The target is a putative peptidase from a viral metagenome.

Target sequence: MGDISDNFWKSERVCKCGRHPVPYDIENLELLGMLEVARSMFGRPIIIRSWVRCPLHNVNEGGKENSAHLTGHAVDITVYRSDTRYVLEEALQKAGFTRFGEGKTFLHADCDKTKPEKVRWTY

Starting nanobody, with residues numbered sequentially along the chain: QVQLVESGGGLVQAGGSLRLSCAASRRPLPAYAIAWFRQAPGKEREFVAKIIWYNGATTYGDSVKGRFTISRDNAEYLVYLQMDSLKPEDTAVYYCAAGLFFLANRRPEGYYYWGQGTQVTVSS

Backbone model:
């Protein structure tokens, strides 16, 4: 049981630098809701690797200046197995995520309306 | 940003039926619940019914259970409230509202988007 929703905690949303508050505007709550829908469809825990990033942390991770992580509108989810990745991505798509970055050990997901939708890329 | 517009209100005799519609300006996110509330003069808004978009799960207020049915048209972004066996105490302004399903309970505070309302009047 989480403290911001049934399955997610405030500690999962904060920048890993530990110095920046989590944004609480409606758009951030919508991403949380999308994660809860995906969690329900996936049927297994969703392991957050990265969510909100401050500008310094974003640069240190190789992120772009317009990264959706800077506003908390993206998540990186830990995933190791290809079959798990397939099911996870399907759940995230059904939950409303439209942009996917395929990392070796993680999946980036966002729904940034300022960028091309229904896209997938590799790192 | 989602705009919600209610329609279908009007005057009806007790025992009659009405169907209200709520049109969303764009496809609701799967994480939204769409609900109906009603407010009679001098009273607080009362929860009527809700439907969670992604799974279609419904919840009803005790005073309308068995008489009212909430449903949705996923393709047209519409939510309906079928009201049967209407009573004079159902007279109110009916509001469509949207909020995230994990915040959207029986209280209005969990809903971020609201329509302007449609009047339903049930005469005895």
């Amino acid at each position: 049981m989480g403290d911001i929703s049934d399955n997610f905690w405030k500690s999962e949303r904060v920048c890993k630098c530990g110095r920046h508050p989590v944004p609480y505007d409606i758009e951030n709550l919508e991403l949380l809701g999308m994660l809860e829908v995906a969690r329900s469809m996936f049927g297994r825990p969703i392991i957050i690797r990265s969510w909100v990033r401050c500008p310094l942390h974003n640069v240190n991770e190789g992120g772009k200046e317009n990264s959706a992580h800077l506003t908390g509108h993206a998540v990186d989810i830990t995933v190791y197995r290809s079959d798990t990745r397939y099911v996870l991505e399907e759940a995230l798509q059904k939950a409303g995520f439209t942009r996917f970055g395929e990392g070796k050990t993680f999946l980036h997901a966002d729904c940034d309306k300022t960028k091309p939708e229904k896209v997938r890329w590799t790192y | 940003q989602v705009q919600l517009v209610e329609s279908g209100g009007g005057l009806v005799q007790a025992g009659g039926s009405l169907r209200l519609s709520c049109a969303a300006s764009r496809r609701p996110l799967p994480a939204y619940a769409i609900a109906w509330f009603r407010q009679a003069p001098g009273k607080e808004r009362e929860f009527v019914a809700k439907i969670i978009w992604y799974n279609g799960a419904t919840t009803y207020g005790d005073s309308v259970k068995g008489r009212f049915t909430i449903s949705r048209d996923n393709a047209e972004y519409l939510v309906y409230l079928q009201m049967d066996s209407l009573k004079p105490e159902d007279t109110a302004v009916y509001y469509c509202a949207a909020g995230l399903f994990f915040l959207a309970n029986r209280r209005p505070e969990g809903y971020y988007y609201w329509g302007q309302g449609t009047q339903v009047t049930v005469s005895s």

All structures and binding effects described here were computed, and none was measured.

Predicted binding by the R27H/Y54F variant surpassed that of the starting nanobody. Binder position 27, in CDR1, made no stable contact as either arginine or histidine. In CDR2, Y54 had lain against target helix residues V37, S40 and M41 and hydrogen-bonded to S40. F54 gave up the bond but kept all three neighbors, suggesting that this largely nonpolar patch needed the ring more than the hydroxyl. Elsewhere, binder Y32 stopped packing against target E30, though their hydrogen bond survived, and binder Y112 left target I26. Neither mutation could be credited separately, and both went into the working design.

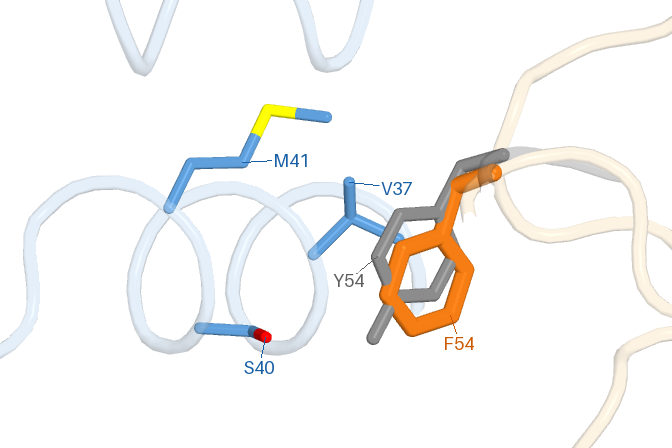
Y54F beside target V37, S40 and M41, with the old side chain in gray, the new one in orange and target residues in blue. Each close-up shows one of several predicted models, with close polar atoms joined by dashes; some don't hold up in repeat predictions, and the text doesn't count them.

The predicted effect of P30G on binding was severely detrimental. The CDR1 proline had rested on target A95, whereas glycine only grazed V37, K94 and A95. Nearby contacts shifted too: binder L29 left target E30, binder H27 and Y32 picked up contacts with it, and binder A31 reached target M34. Proline probably supplied both a small nonpolar surface and a restrained backbone, which the new contacts did not replace. The working design kept P30.

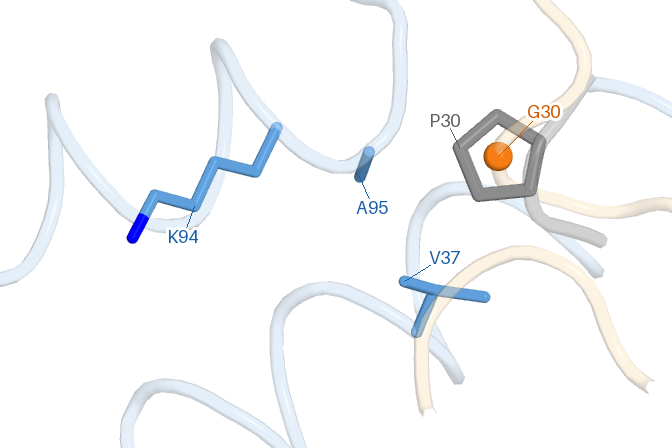
P30G with target V37, K94 and A95.

My read on Y32N was a large loss in predicted affinity. Y32, in CDR1, had hydrogen-bonded to target E30, and without it the model could no longer place the nanobody reliably. Asparagine can donate hydrogen bonds too, but it is much shorter and probably could not span the distance to the carboxylate. The tyrosine stayed.

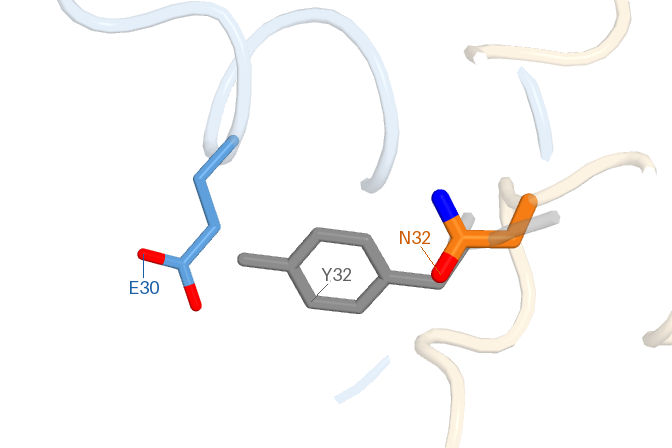
Y32N with target E30.

With L100G/L103F, predicted affinity was badly compromised. In CDR3, L100 had covered target L29 and E30, while L103 just brushed target L29. The variant had no dependable binding orientation. Glycine may have left a cavity and loosened the loop, or phenylalanine may have been too bulky at the edge of the site. Both mutations were dropped.

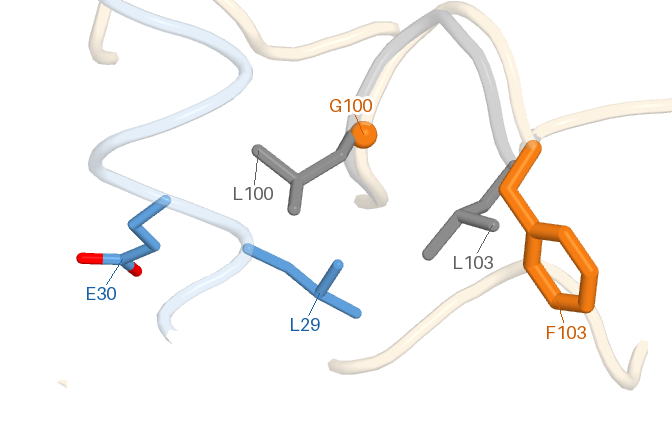
L100G/L103F with target L29 and E30, the variant superimposed on the earlier design's pose.

P30W/F54S came out as strongly affinity-reducing in the prediction, and no convincing complex formed. It put a large indole where binder P30 had met target A95, and a small polar group where binder F54 had covered target V37, S40 and M41. Crowding at the first site and lost hydrophobic burial at the second were both plausible, so the working design was left as it was.

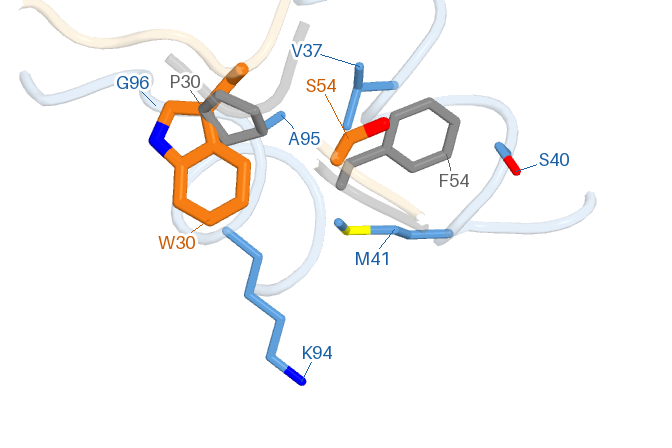
P30W/F54S with target V37, S40, M41, K94, A95 and G96.

Modelled binding by the P30G/F54Y variant trailed that of the working design by a wide margin. Binder Y54 recovered its hydrogen bond to target S40 and packed on V37 and S40, but lost M41. Binder G30 lost target A95 and only skimmed V37, and the CDR1 contacts around target E30 rearranged much as they had with P30G alone. That mutation was probably enough to explain the loss, which the restored hydrogen bond did not rescue. The pair was discarded.

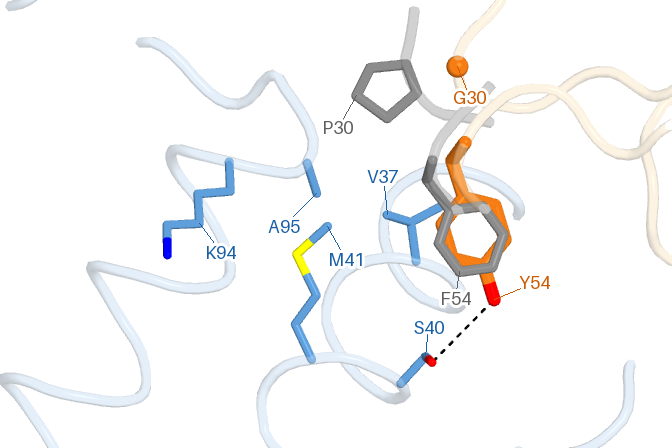
P30G/F54Y with target V37, S40, M41, K94 and A95.

A31S/Y32K had a strongly detrimental effect on computed binding. In CDR1, S31 sat against target G33 just as alanine had. Lysine might have been expected to form a salt bridge with target E30, yet K32 found no lasting partner, and binder I100's predecessor contacts were weakened as L100 lost E30. I suspect a flexible, well-solvated amine was a poor substitute for a hydroxyl held out on a rigid ring, although the serine may have contributed. Neither was kept.

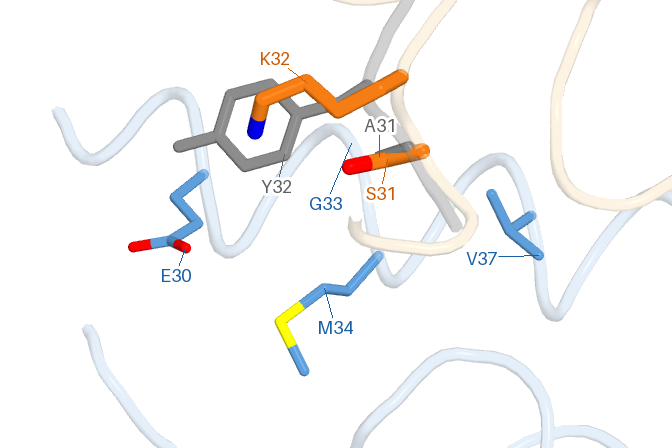
A31S/Y32K with target E30, G33, M34 and V37.

For L29I/Y32F, my reading was a probable steep drop in affinity, as the prediction gave no trustworthy arrangement of the two proteins. Both binder residues had engaged target E30, L29 by packing and Y32 by a hydrogen bond. Phenylalanine keeps the ring and removes only the hydroxyl, which pointed to that bond being important. However, the β-branched isoleucine could also have disturbed CDR1. The working design retained both original residues.

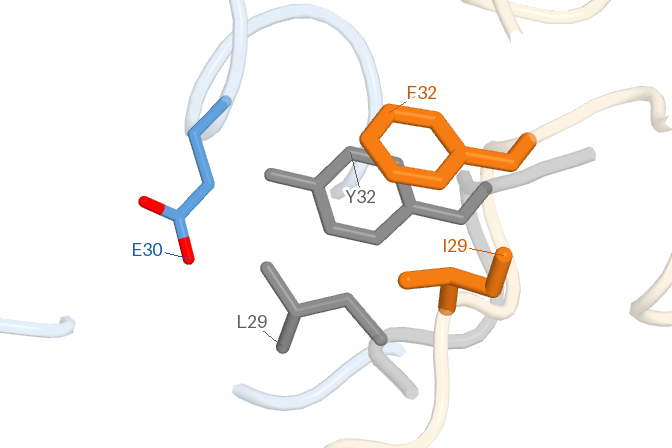
L29I/Y32F with target E30.

Computed affinity for P30F/Y32H was heavily compromised, and the nanobody's position became uncertain. Binder P30 had provided a compact contact with target A95, and phenylalanine would add bulk while freeing the backbone. Histidine is aromatic and can donate a hydrogen bond, but may have lacked the reach of binder Y32 toward target E30. The two effects could not be separated, and the variant was set aside.

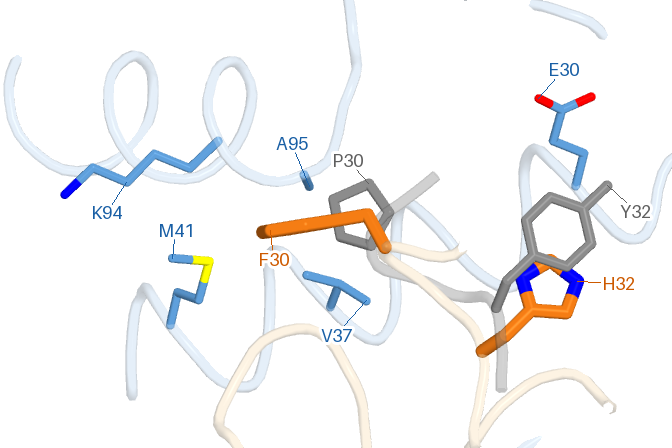
P30F/Y32H with target E30, V37, M41, K94 and A95.

The prediction marked L100I/G110S as affinity-enhancing. In CDR3, I100 packed on target L29 and E30 as leucine had, and position 110 made no persistent contact before or after. The visible changes were in CDR1, where binder P28 now packed on target E30 and M34, binder A31 gained M34, and binder L29 left E30. A reshaped hydrophobic side chain or a less flexible CDR3 may have let the nanobody settle differently against the helix. Both mutations joined the working design, with their individual shares unknown.

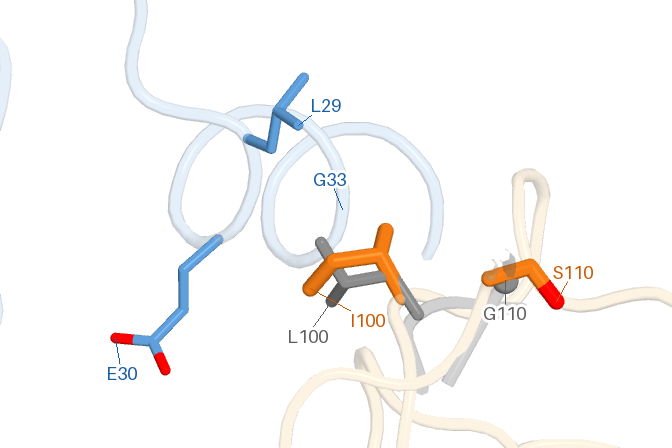
L100I/G110S with target L29, E30 and G33.

Predicted binding by the Y112P variant exceeded that of the working design. This CDR3 tyrosine had by now only a glancing contact with target L29, and proline made no stable contact at all. Binder F102 also stopped packing on target G33. The contacts therefore did not explain the gain, though proline may have favored a suitable loop conformation. Y112P was carried forward.

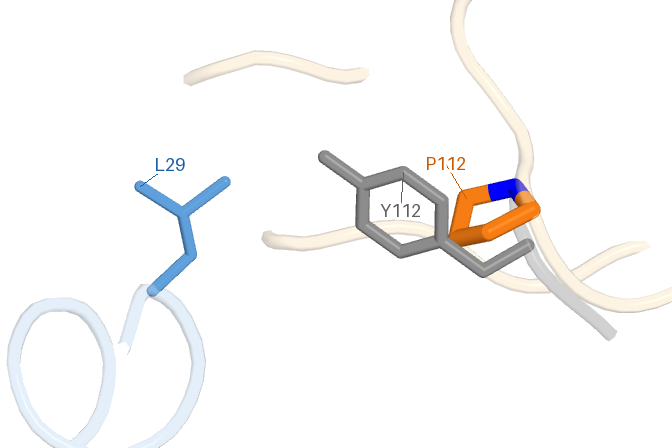
Y112P with target L29.

The modelled effect of Y32I/F101G on binding was very unfavorable, leaving no reliable docked structure. Binder Y32 had both hydrogen-bonded to and packed against target E30, while F101, in CDR3, had lain across target E36 and V37. Isoleucine has no side-chain donor and glycine no side chain to bury, so two loops probably lost their hold at once. Both aromatics stayed in the working design.

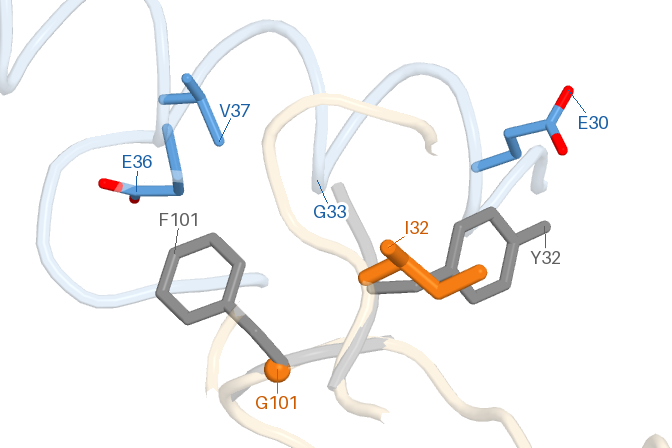
Y32I/F101G with target E30, G33, E36 and V37, the variant superimposed on the earlier design's pose.

I read P30G/A31G as a probable major loss in affinity. Binder P30 had touched target A95, and binder A31 had fitted against target G33 and M34, where the glycine lets a small side chain approach the helix closely. The variant could not be placed with confidence. Consecutive glycines would remove both contact surfaces and make CDR1 more costly to order, though P30G had already fared badly by itself. The pair was not adopted.

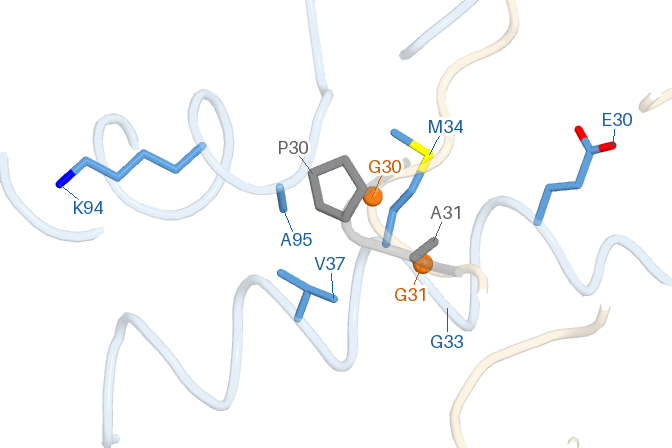
P30G/A31G with target E30, G33, M34, V37, K94 and A95.

With F102V, predicted affinity was sharply compromised. In CDR3, valine touched the same target residues as phenylalanine: S5 in a loop, and L32 and E36 on the helix. The losses appeared in CDR1, where binder P30 left target A95 and binder Y32 no longer packed on target E30. A smaller side chain can keep the same neighbors while burying less surface, and here it may have let the whole nanobody shift. F102 was retained.

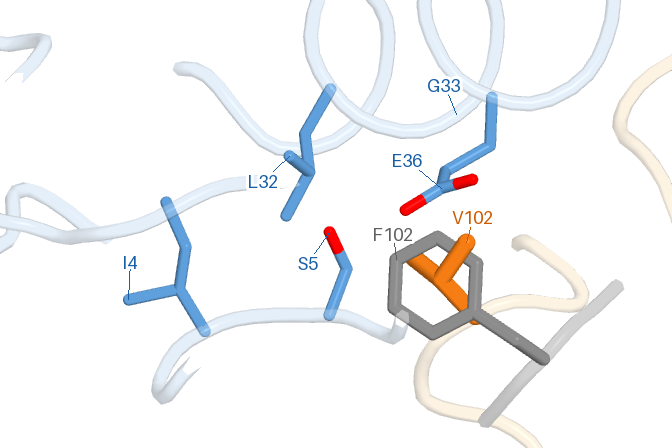
F102V with target I4, S5, L32, G33 and E36.

F101N/L103M registered as strongly affinity-reducing in the model. Binder F101 had packed firmly on target E36 and V37, whereas N101 only brushed G33 and V37. Binder L103 had been packing on target L29, and methionine did not hold that contact. Binder F102 regained target G33, but CDR3 had probably lost too much nonpolar packing overall. The working design did not change.

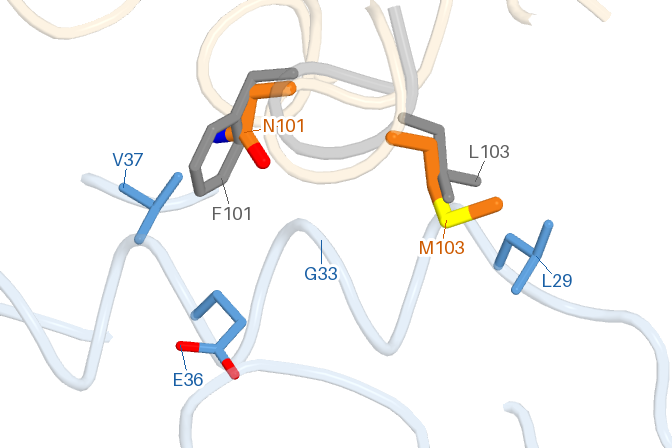
F101N/L103M with target L29, G33, E36 and V37.

Computed binding by the P28M/Y32N variant fell far short of that of the working design. Binder P28 had packed on target E30 and M34, and binder Y32 had been anchored to E30, but neither replacement made a sustained contact. Binder A31 also lost target M34, and new contacts from binder L29 to target E30 and binder F102 to target G33 did not compensate. Since Y32N had been damaging alone, the cost of replacing the proline remained unclear. Both were rejected.

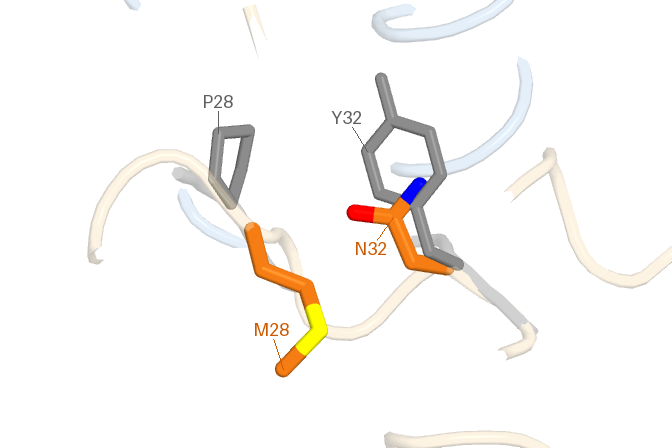
P28M/Y32N with the old binder superimposed on the new pose and no target residue close enough to be drawn.

The predicted effect of F101K on binding was severely detrimental. Binder F101 had covered target E36 and V37, and although lysine offered a charge complementary to E36, no credible complex emerged. Together with the glycine and asparagine variants at this position, this suggested that the site needed a broad nonpolar face over the valine and the aliphatic part of the glutamate. F101 was kept.

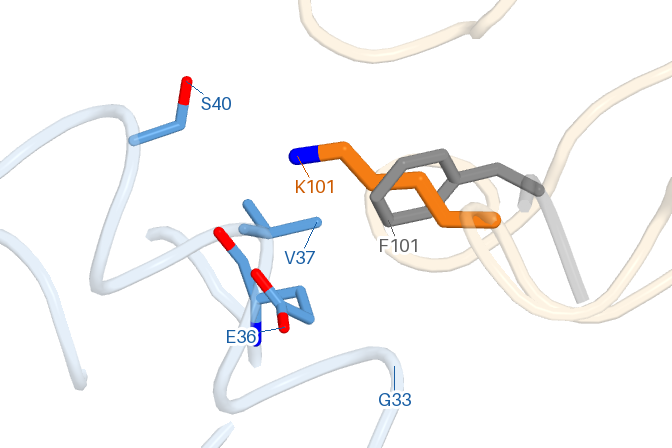
F101K with target G33, E36, V37 and S40.

The best design overall carried R27H/Y54F/L100I/G110S/Y112P. Its predicted binding was far better than that of the starting nanobody, and its interface was modelled with confidence.

Final sequence: QVQLVESGGGLVQAGGSLRLSCAASRHPLPAYAIAWFRQAPGKEREFVAKIIWFNGATTYGDSVKGRFTISRDNAEYLVYLQMDSLKPEDTAVYYCAAGIFFLANRRPESYPYWGQGTQVTVSS

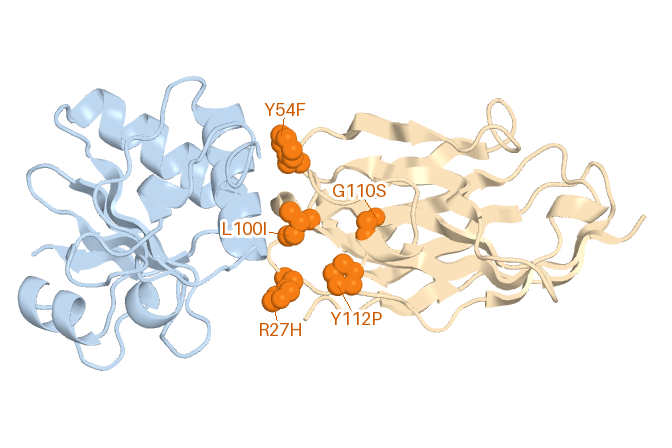
The whole final complex, with the target in pale blue, the binder in pale orange and side chains that differ from the start as orange spheres.

The predictions favored a mostly nonpolar grip on the target's helical surface from L29 to M41, with one well-placed polar anchor. That anchor was binder Y32, hydrogen-bonded to and packed against target E30, and every variant that replaced it fared much worse. The rest of CDR1 did best with compact side chains: P28 on target E30 and M34, P30 on target A95, and A31 against target G33 and M34. In CDR2, an aromatic ring at position 54 suited target V37, S40 and M41, and its hydrogen bond to S40 appeared dispensable. In CDR3, the models favored aliphatic I100 and L103 over target L29, F101 across target E36 and V37, and F102 against target S5, L32 and E36.

The predictions argued against glycine at the contact positions, against shrinking the CDR3 phenylalanines, and against trading an aromatic ring for lysine simply because a target glutamate was nearby. The evidence was firmest for binder P30, Y32, F101 and F102, each of which was mutated alone. The predicted gains came from variants that preserved those residues and made only conservative swaps at the interface or changes at its margins.